# Mutations in an antibody Fv directed at a bacterial DUF4258 domain-containing protein

The binder covers a surface of the DUF4258 domain-containing protein where hydrophobic loop residues lie beside an aspartate and a helix bearing leucines and arginines. All structures and binding outcomes here are computed, not measured.

Target sequence: MSPLSESGRPQSPFLSTEYFREIRERADRVRITDRWILLALQRPVAESVQQDGRIKRWVYIPEERRYLRVILLADGITVHNAFFDRRFRP

Starting design: VH: QVQLVQSGGEVKKPGASVKVSCKASGYTFNDGTLSWVRQAPGQGLEWMGWILTDDSRVKYAQKVQGRVSMTIDTHTSTANMELRSLRSDDTAVYYCAKAIGRGRGGSGGVSRTVWGQGTTVTVSS VL: DVVMTQSPLSLPVTLGQPASISCRSSQSDEDELILIIRSWFQQRPGQSPRRLIYKTSNRASGVPDRFSGSGSGTDFTLKISRVEAEDVGVYYCMQLAFKIPTFGGGTKVEIK

Co-folded model of the target and the binder:
Amino acid sequence: MSPLSESGRPQSPFLSTEYFREIRERADRVRITDRWILLALQRPVAESVQQDGRIKRWVYIPEERRYLRVILLADGITVHNAFFDRRFRP
Amino acid sequence: QVQLVQSGGEVKKPGASVKVSCKASGYTFNDGTLSWVRQAPGQGLEWMGWILTDDSRVKYAQKVQGRVSMTIDTHTSTANMELRSLRSDDTAVYYCAKAIGRGRGGSGGVSRTVWGQGTTVTVSS
Amino acid sequence: DVVMTQSPLSLPVTLGQPASISCRSSQSDEDELILIIRSWFQQRPGQSPRRLIYKTSNRASGVPDRFSGSGSGTDFTLKISRVEAEDVGVYYCMQLAFKIPTFGGGTKVEIK
Repeated sequence: MSPLSESGRPQSPFLSTEYFREIRERADRVRITDRWILLALQRPVAESVQQDGRIKRWVYIPEERRYLRVILLADGITVHNAFFDRRFRP
Repeated sequence: QVQLVQSGGEVKKPGASVKVSCKASGYTFNDGTLSWVRQAPGQGLEWMGWILTDDSRVKYAQKVQGRVSMTIDTHTSTANMELRSLRSDDTAVYYCAKAIGRGRGGSGGVSRTVWGQGTTVTVSS
Repeated sequence: DVVMTQSPLSLPVTLGQPASISCRSSQSDEDELILIIRSWFQQRPGQSPRRLIYKTSNRASGVPDRFSGSGSGTDFTLKISRVEAEDVGVYYCMQLAFKIPTFGGGTKVEIK
């Protein structure tokens, strides 16, 4: 659940694509909080760059006992996707 | 090789408008924000705004809000910035800038920024 | 409104010596959900700027390892371990906060 912004509207503290704003409302994605995404943006345990220039970042989420993968556009600031990555090995 | 190539310099009178174009080559406009930054003679960098390439959402600097429009044409890979109601203190070099990445081959997980060559806009009566 | 205070404004250095440039953000250190990203840019005479440091301490592609960045709280620093002639130019800090980038006023580095 995203807190209200300084303007009184629920807004994330990061930029995101329209695709991401739509998919995060899915039942399997809605529990992924802005806090967890922000952790991945600021303090990832791993990072790699895809061939298309997009950036993958991983962070461990103790509450879920899972690694969260966040996909950023090439600008390194716009979130395109976020989901739990059961295949990731630190 | 990735380049941002900007339109040529312009001389304008106060009250006119200017449109500066920024064309990408060797890269597609589908991977985040493109920013416009200007620099008055002898002065520092001033951010004017960004545009998100996927849905054309914009954020403009307060100083130019209401006078600036930023657009993206994905078919031509061209970004445009229009500044209206020009004043003498709009005299500056205008840059477009975009972070890009190439993951394979050692360009690591950090954002790289490409800047256009700059477009000089001179506003004089 | 974020203010970025950069010091010094002018930095004459001897070739081969270290240089240090600091930047301070007026953004308050609050424990809340805020994305803050800090960068350093270099503008050589007559050229467009280029990014040197991303996310406080990560060197951009192609940037020599004599450049390093660090930061804590509202303060962050660019260091050049041994200044070379090609390092002449103006250096800008930049902070992205609340989705808005703000540049510092610049530091002119010149060789004595």

Numbering is sequential along each chain, not an antibody scheme. Binder residues are marked heavy or light. Each design mutates the baseline, the best design so far.

## Heavy Ile100→Leu

With this mutation included, the binder is predicted to underperform the baseline. Either CDR-H3 side chain only grazes target Ala74, so local contacts do not explain the loss.

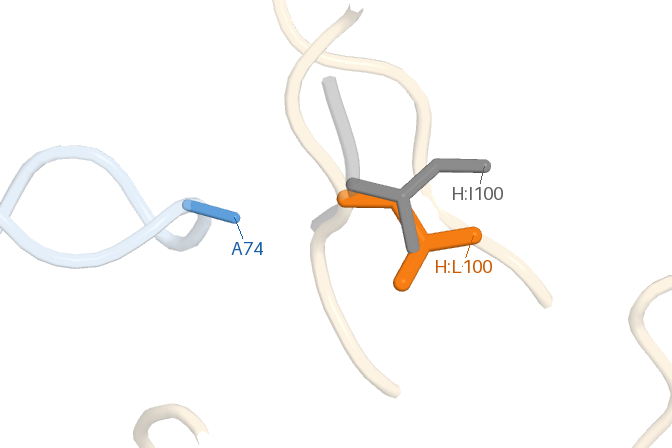
Heavy Ile100→Leu near target Ala74, with the old side chain gray, the new orange and target residues blue. Dashes in these pictures mark polar contacts in a single prediction; the text goes by what most predictions agree on, which may be fewer bonds.

## Light Leu33→Phe

Predicted affinity following this mutation turns out higher, and the design becomes the baseline. In CDR-L1, leucine rests against target Arg35 and Leu38, whereas phenylalanine keeps only Arg35. An aromatic ring may suit that arginine, though a new salt bridge from heavy Asp31 to target Arg54 could also contribute.

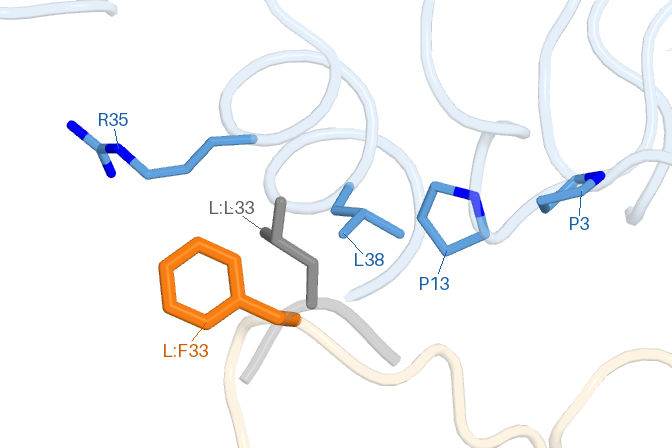
Light Leu33→Phe near target Arg35 and Leu38.

## Heavy Thr33→Glu, Ile100→Val and Val110→Thr

Given these mutations, the binder is expected to bind far worse. It has no reliable placement on the target. Heavy Thr33 hydrogen-bonds to target Asp75 in the baseline, so glutamate could introduce charge repulsion, although its effect is not isolated.

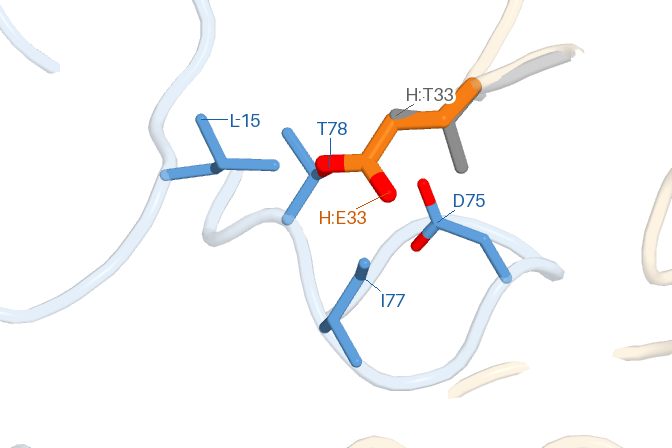
Heavy Thr33→Glu, laid onto the earlier pose, near target Asp75 and Ile77.

## Heavy Gly103→Ala and Val110→Asn; light Lys99→Glu

Computationally, this design binds comparably to the baseline, which is kept. Light Glu99 touches target Ser12 and Leu15 but lacks lysine's hydrogen bond to the Ser12 backbone. Heavy Ala103 loses a backbone bond to target Gln51. The binder shifts, and new bonds to target Pro13 and Glu18 may compensate.

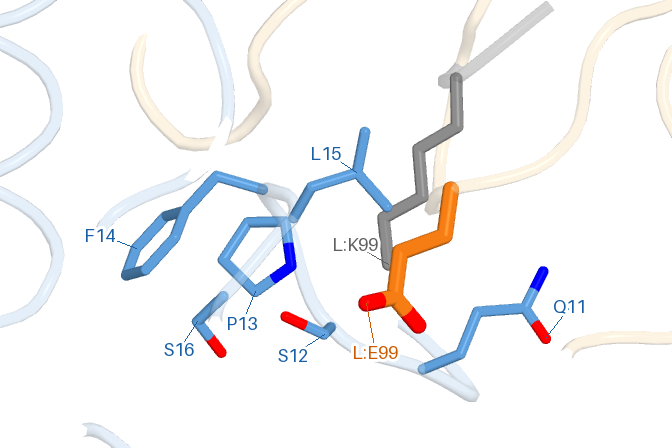
Light Lys99→Glu near target Ser12, Phe14 and Leu15.

## Heavy Trp50→Ile and Arg102→Gln; light Leu35→His

Modeling suggests that these mutations cost the binder much affinity. No dependable complex emerges. In the baseline, heavy Trp50 meets target Leu15, and light Leu35 sits among target Phe14, Leu38, Leu41 and Gln42. Shrinking the former or making the latter polar could disrupt hydrophobic packing.

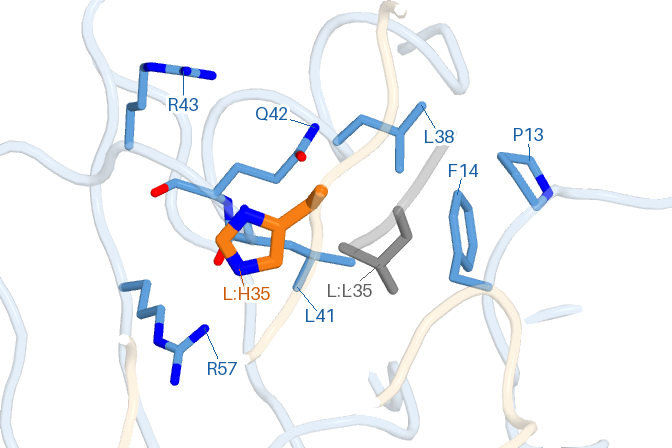
Light Leu35→His, laid onto the earlier pose, near target Phe14, Leu38 and Leu41.

## Heavy Arg104→Phe; light Phe33→Tyr and Lys99→Leu

These mutations make the binder a tighter predicted partner, and all are carried forward. Light Leu99 gives up lysine's bond to target Ser12 and lies against target Phe14 and Leu15, plausibly a better match for a nonpolar side chain. Light Tyr33 stays on target Arg35, and heavy position 104 still makes no lasting contact. Individual contributions are unresolved.

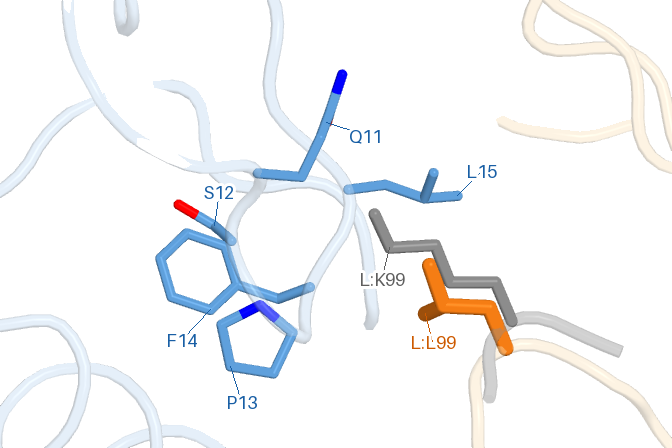
Light Lys99→Leu near target Phe14 and Leu15.

## Light Leu99→Glu

As long as this mutation is included, the binder is predicted to trail the baseline. Glutamate places a charge against hydrophobic target Phe14 and Leu15, probably at a desolvation cost. The binder also moves, breaking the bonds between heavy Thr33 and target Asp75.

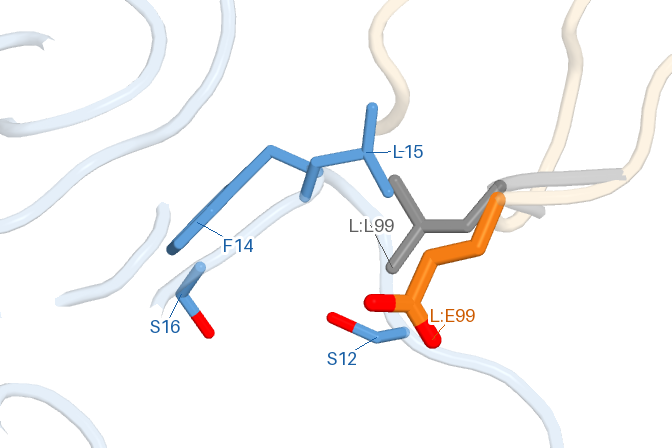
Light Leu99→Glu near target Phe14 and Leu15, with the old binder laid onto the new pose.

## Heavy Trp50→Ser and Gly101→Ser; light Glu32→Met

Computed affinity after these mutations is lower. Heavy Ser50 loses tryptophan's contact with target Leu15, and light Met32 trades a salt bridge with target Arg35 for packing against target Leu39. Heavy Ser101 adds hydrogen bonds to target Ala74, apparently too little to compensate.

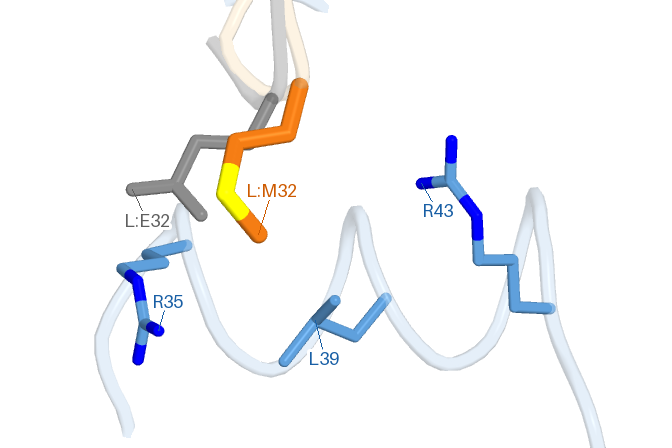
Light Glu32→Met near target Arg35 and Leu39.

## Heavy Asp54→Tyr and Ile100→Gly; light Phe98→Gly

If given these mutations, the binder is expected to bind much worse. Heavy Tyr54 reaches target Leu73 and His80 but loses aspartate's hydrogen bond to the target Glu18 backbone. The salt bridge from heavy Asp55 to target Arg21 also disappears. The glycines replace residues with little target contact and may loosen their loops.

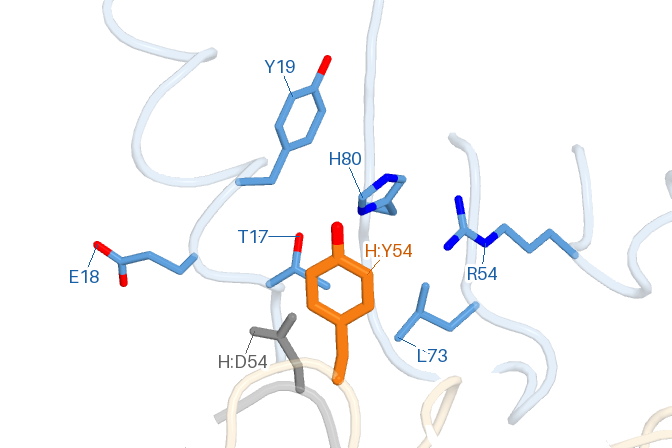
Heavy Asp54→Tyr near target Glu18, Leu73 and His80.

## Heavy Gly32→Glu, Leu52→Phe and Gly108→Tyr; light Ile36→Val

Computationally, this design binds far less favorably than the baseline. Its position on the target is uncertain. Heavy Glu32 might repel target Asp75, and heavy Phe52 might crowd target Thr78, which leucine contacts, but neither effect is isolated.

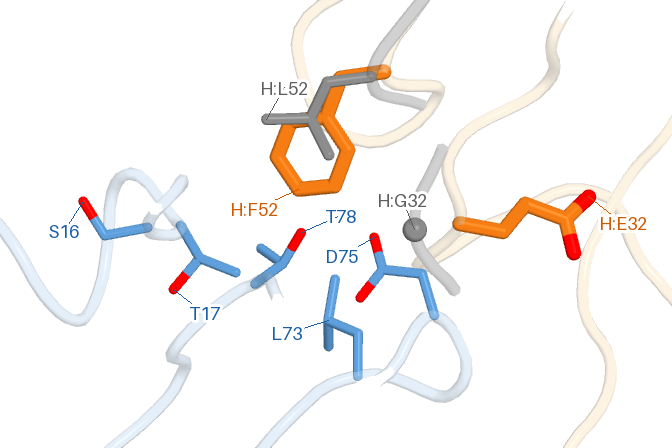
Heavy Leu52→Phe and Gly32→Glu near target Asp75 and Thr78.

## Light Leu35→Ile

Modeling suggests a large loss of affinity upon this mutation. Isoleucine keeps target Leu38 and Leu41 but loses target Gln42, as does the backbone of neighboring light Ile36. Branching closer to the main chain may disturb the fit of CDR-L1 along the helix.

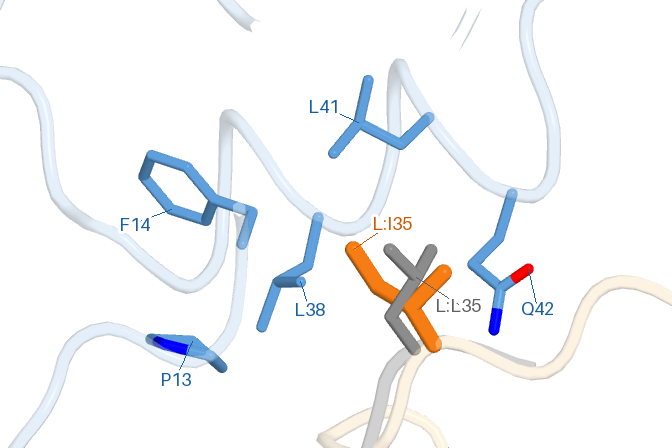
Light Leu35→Ile near target Leu38, Leu41 and Gln42.

## Heavy Asp55→Pro, Gly108→Ser and Gly109→Thr; light Glu32→Pro

With these mutations engineered in, the binder is a tighter predicted partner and becomes the baseline. Heavy Pro55 exchanges a salt bridge with target Arg21 for contact with target Thr17. Light Pro32 likewise leaves target Arg35 for target Leu39 and Arg43. The glycine replacements make little contact. Adding prolines and removing glycines may stiffen the loops, though no mutation can be credited alone.

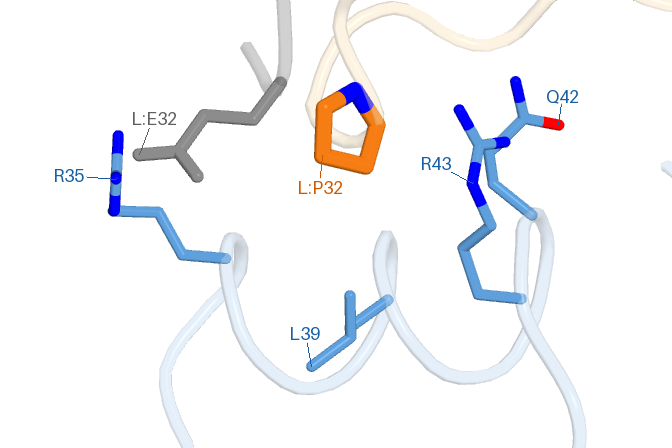
Light Glu32→Pro near target Arg35, Leu39 and Arg43.

## Heavy Arg102→Pro; light Asp31→Asn and Tyr33→Phe

With these mutations included, the binder is predicted to track the baseline closely, and they are not kept. Heavy position 102 moves from target Asp52 to Val49 and Gln51, light Phe33 adds target Leu39, and light Asn31 brushes target Gln42. The extra contact brings no evident benefit.

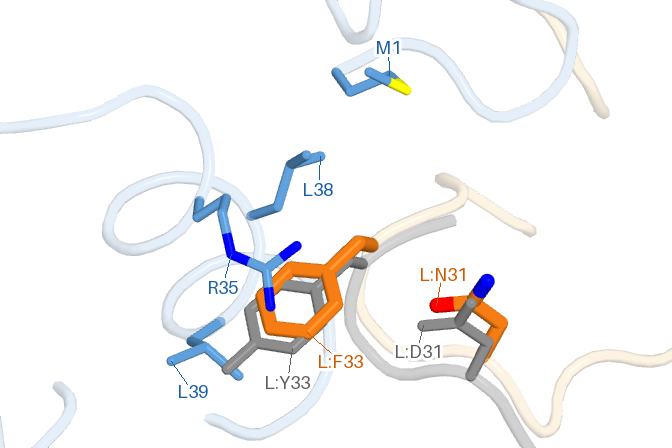
Light Tyr33→Phe and Asp31→Asn near target Arg35, Leu38 and Leu39.

## Heavy Arg102→Tyr and Ser111→Val; light Ile36→Asn

Predicted affinity following these mutations is about unchanged, so the baseline stands. Heavy Val111 gains hydrophobic contact with target Val49, Ile55 and Ala74, and the light Asn36 backbone bonds to target Gln42. Losses may offset this, as heavy Tyr102 leaves target Asp52 and light Pro32 leaves target Leu39 and Arg43.

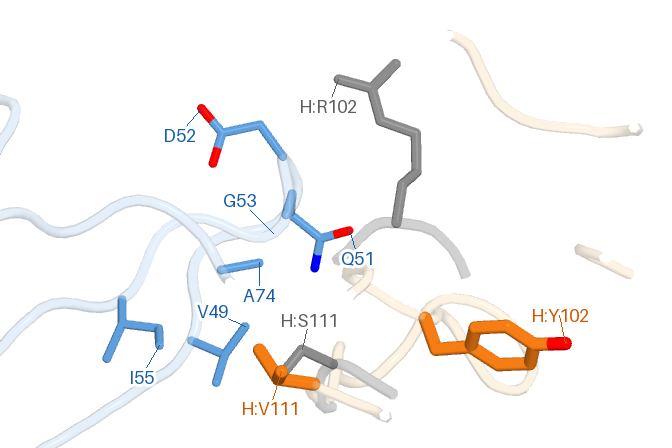
Heavy Ser111→Val and Arg102→Tyr near target Val49, Asp52 and Ile55.

## Heavy Thr33→Ile and Ser111→Tyr; light Asp29→Val and Tyr33→Phe

Given these mutations, the binder is expected to bind worse. Heavy Ile33 keeps its backbone bond to target Asp75 but has no hydroxyl to offer it. Light Val29 loses target Arg43, and light Phe33 only skims the helix. These losses may outweigh the new contact between heavy Tyr111 and target Ile55.

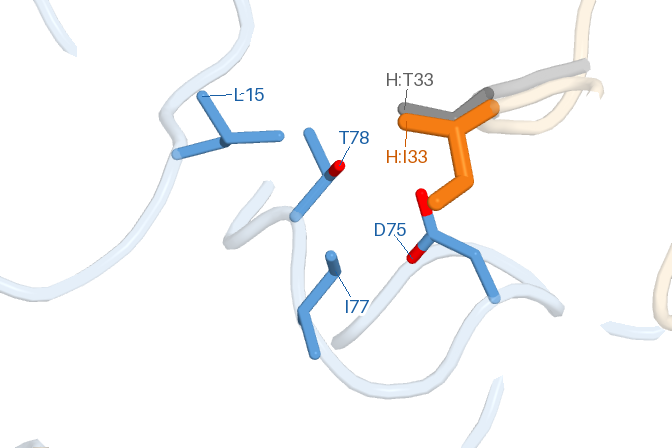
Heavy Thr33→Ile near target Asp75 and Ile77.

## Heavy Asp31→Ile, Thr33→Ser and Pro55→Tyr

Computationally, this design compares very unfavorably with the baseline. Heavy Ser33 preserves the bonds to target Asp75 and heavy Ile31 meets target Leu73, while heavy Tyr55 loses target Thr17. Removing proline may relax CDR-H2, but the contacts hardly explain so large a drop.

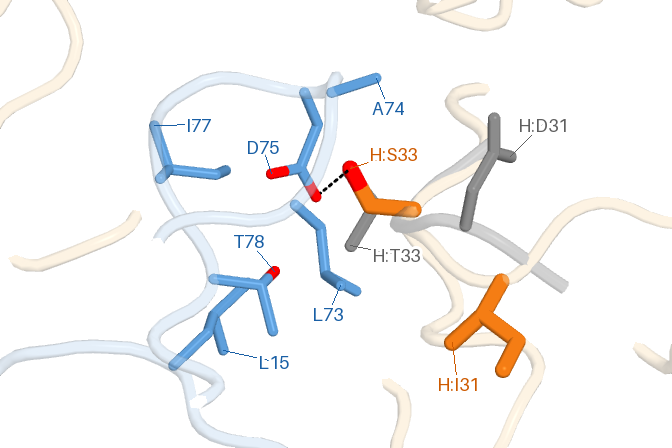
Heavy Thr33→Ser and Asp31→Ile near target Leu73 and Asp75.

## Light Leu99→Glu on the proline-bearing baseline

Modeling suggests that the binder loses affinity upon this mutation here too. Glutamate again meets target Phe14 and Leu15, the binder shifts, and heavy Thr33 releases target Asp75. The repetition supports a preference for a nonpolar residue at this patch.

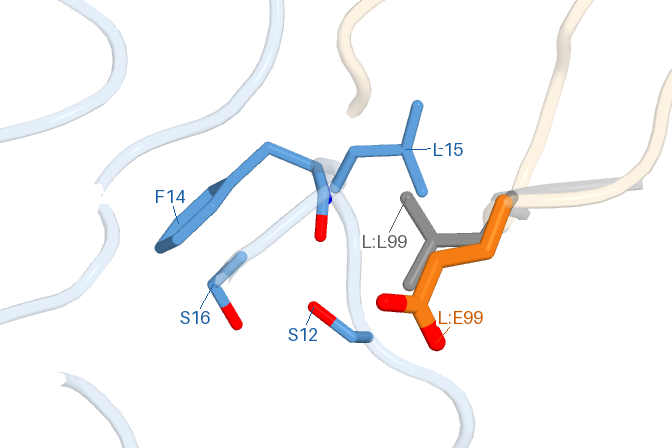
Light Leu99→Glu near target Ser12, Phe14 and Leu15, with the old binder laid onto the new pose.

## Heavy Thr33→His, Arg102→Pro and Thr109→His; light Tyr33→Phe

These mutations make the binder a looser predicted partner. Heavy His33 retains hydrogen bonding to target Asp75 and adds target Ile77, heavy Pro102 trades target Asp52 for Val49 and Gly53, and light Phe33 adds target Leu39. Heavy position 109 stays peripheral. The contacts offer no clear cause.

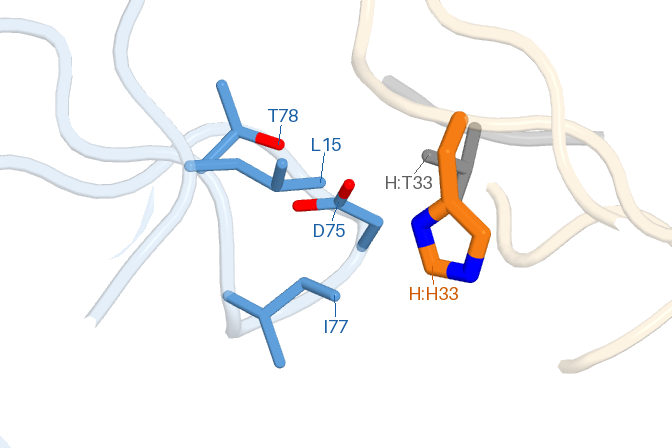
Heavy Thr33→His near target Asp75 and Ile77.

## The combined mutations

The overall best design carries heavy Asp55→Pro, Arg104→Phe, Gly108→Ser and Gly109→Thr with light Glu32→Pro, Leu33→Tyr and Lys99→Leu. It is predicted to bind far better than the start, with a confidently modeled interface.

Final design: VH: QVQLVQSGGEVKKPGASVKVSCKASGYTFNDGTLSWVRQAPGQGLEWMGWILTDPSRVKYAQKVQGRVSMTIDTHTSTANMELRSLRSDDTAVYYCAKAIGRGFGGSSTVSRTVWGQGTTVTVSS VL: DVVMTQSPLSLPVTLGQPASISCRSSQSDEDPYILIIRSWFQQRPGQSPRRLIYKTSNRASGVPDRFSGSGSGTDFTLKISRVEAEDVGVYYCMQLAFLIPTFGGGTKVEIK

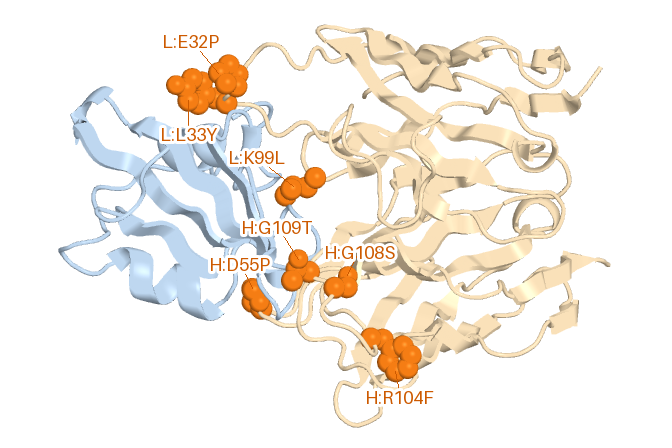
The final complex, with the target pale blue, the binder pale orange and side chains that differ from the start as orange spheres.

The predictions favor hydrophobic side chains over target Phe14 and Leu15, supplied by light Leu99 and heavy Trp50 and Leu52. Along target Arg35 to Arg43, they favor an aromatic ring at light 33 and leucine at light 35. Target Asp75 is best served by hydrogen bonds from heavy Thr33: every design replacing it fares worse, although always with other mutations present. Prolines at heavy 55 and light 32 are favored as part of a group, despite the salt bridges they remove.

The same predictions argue against glutamate in place of light Leu99 and against even isoleucine at light 35. Less certainly, they discourage shrinking heavy Trp50 and adding acidic side chains beside target Asp75.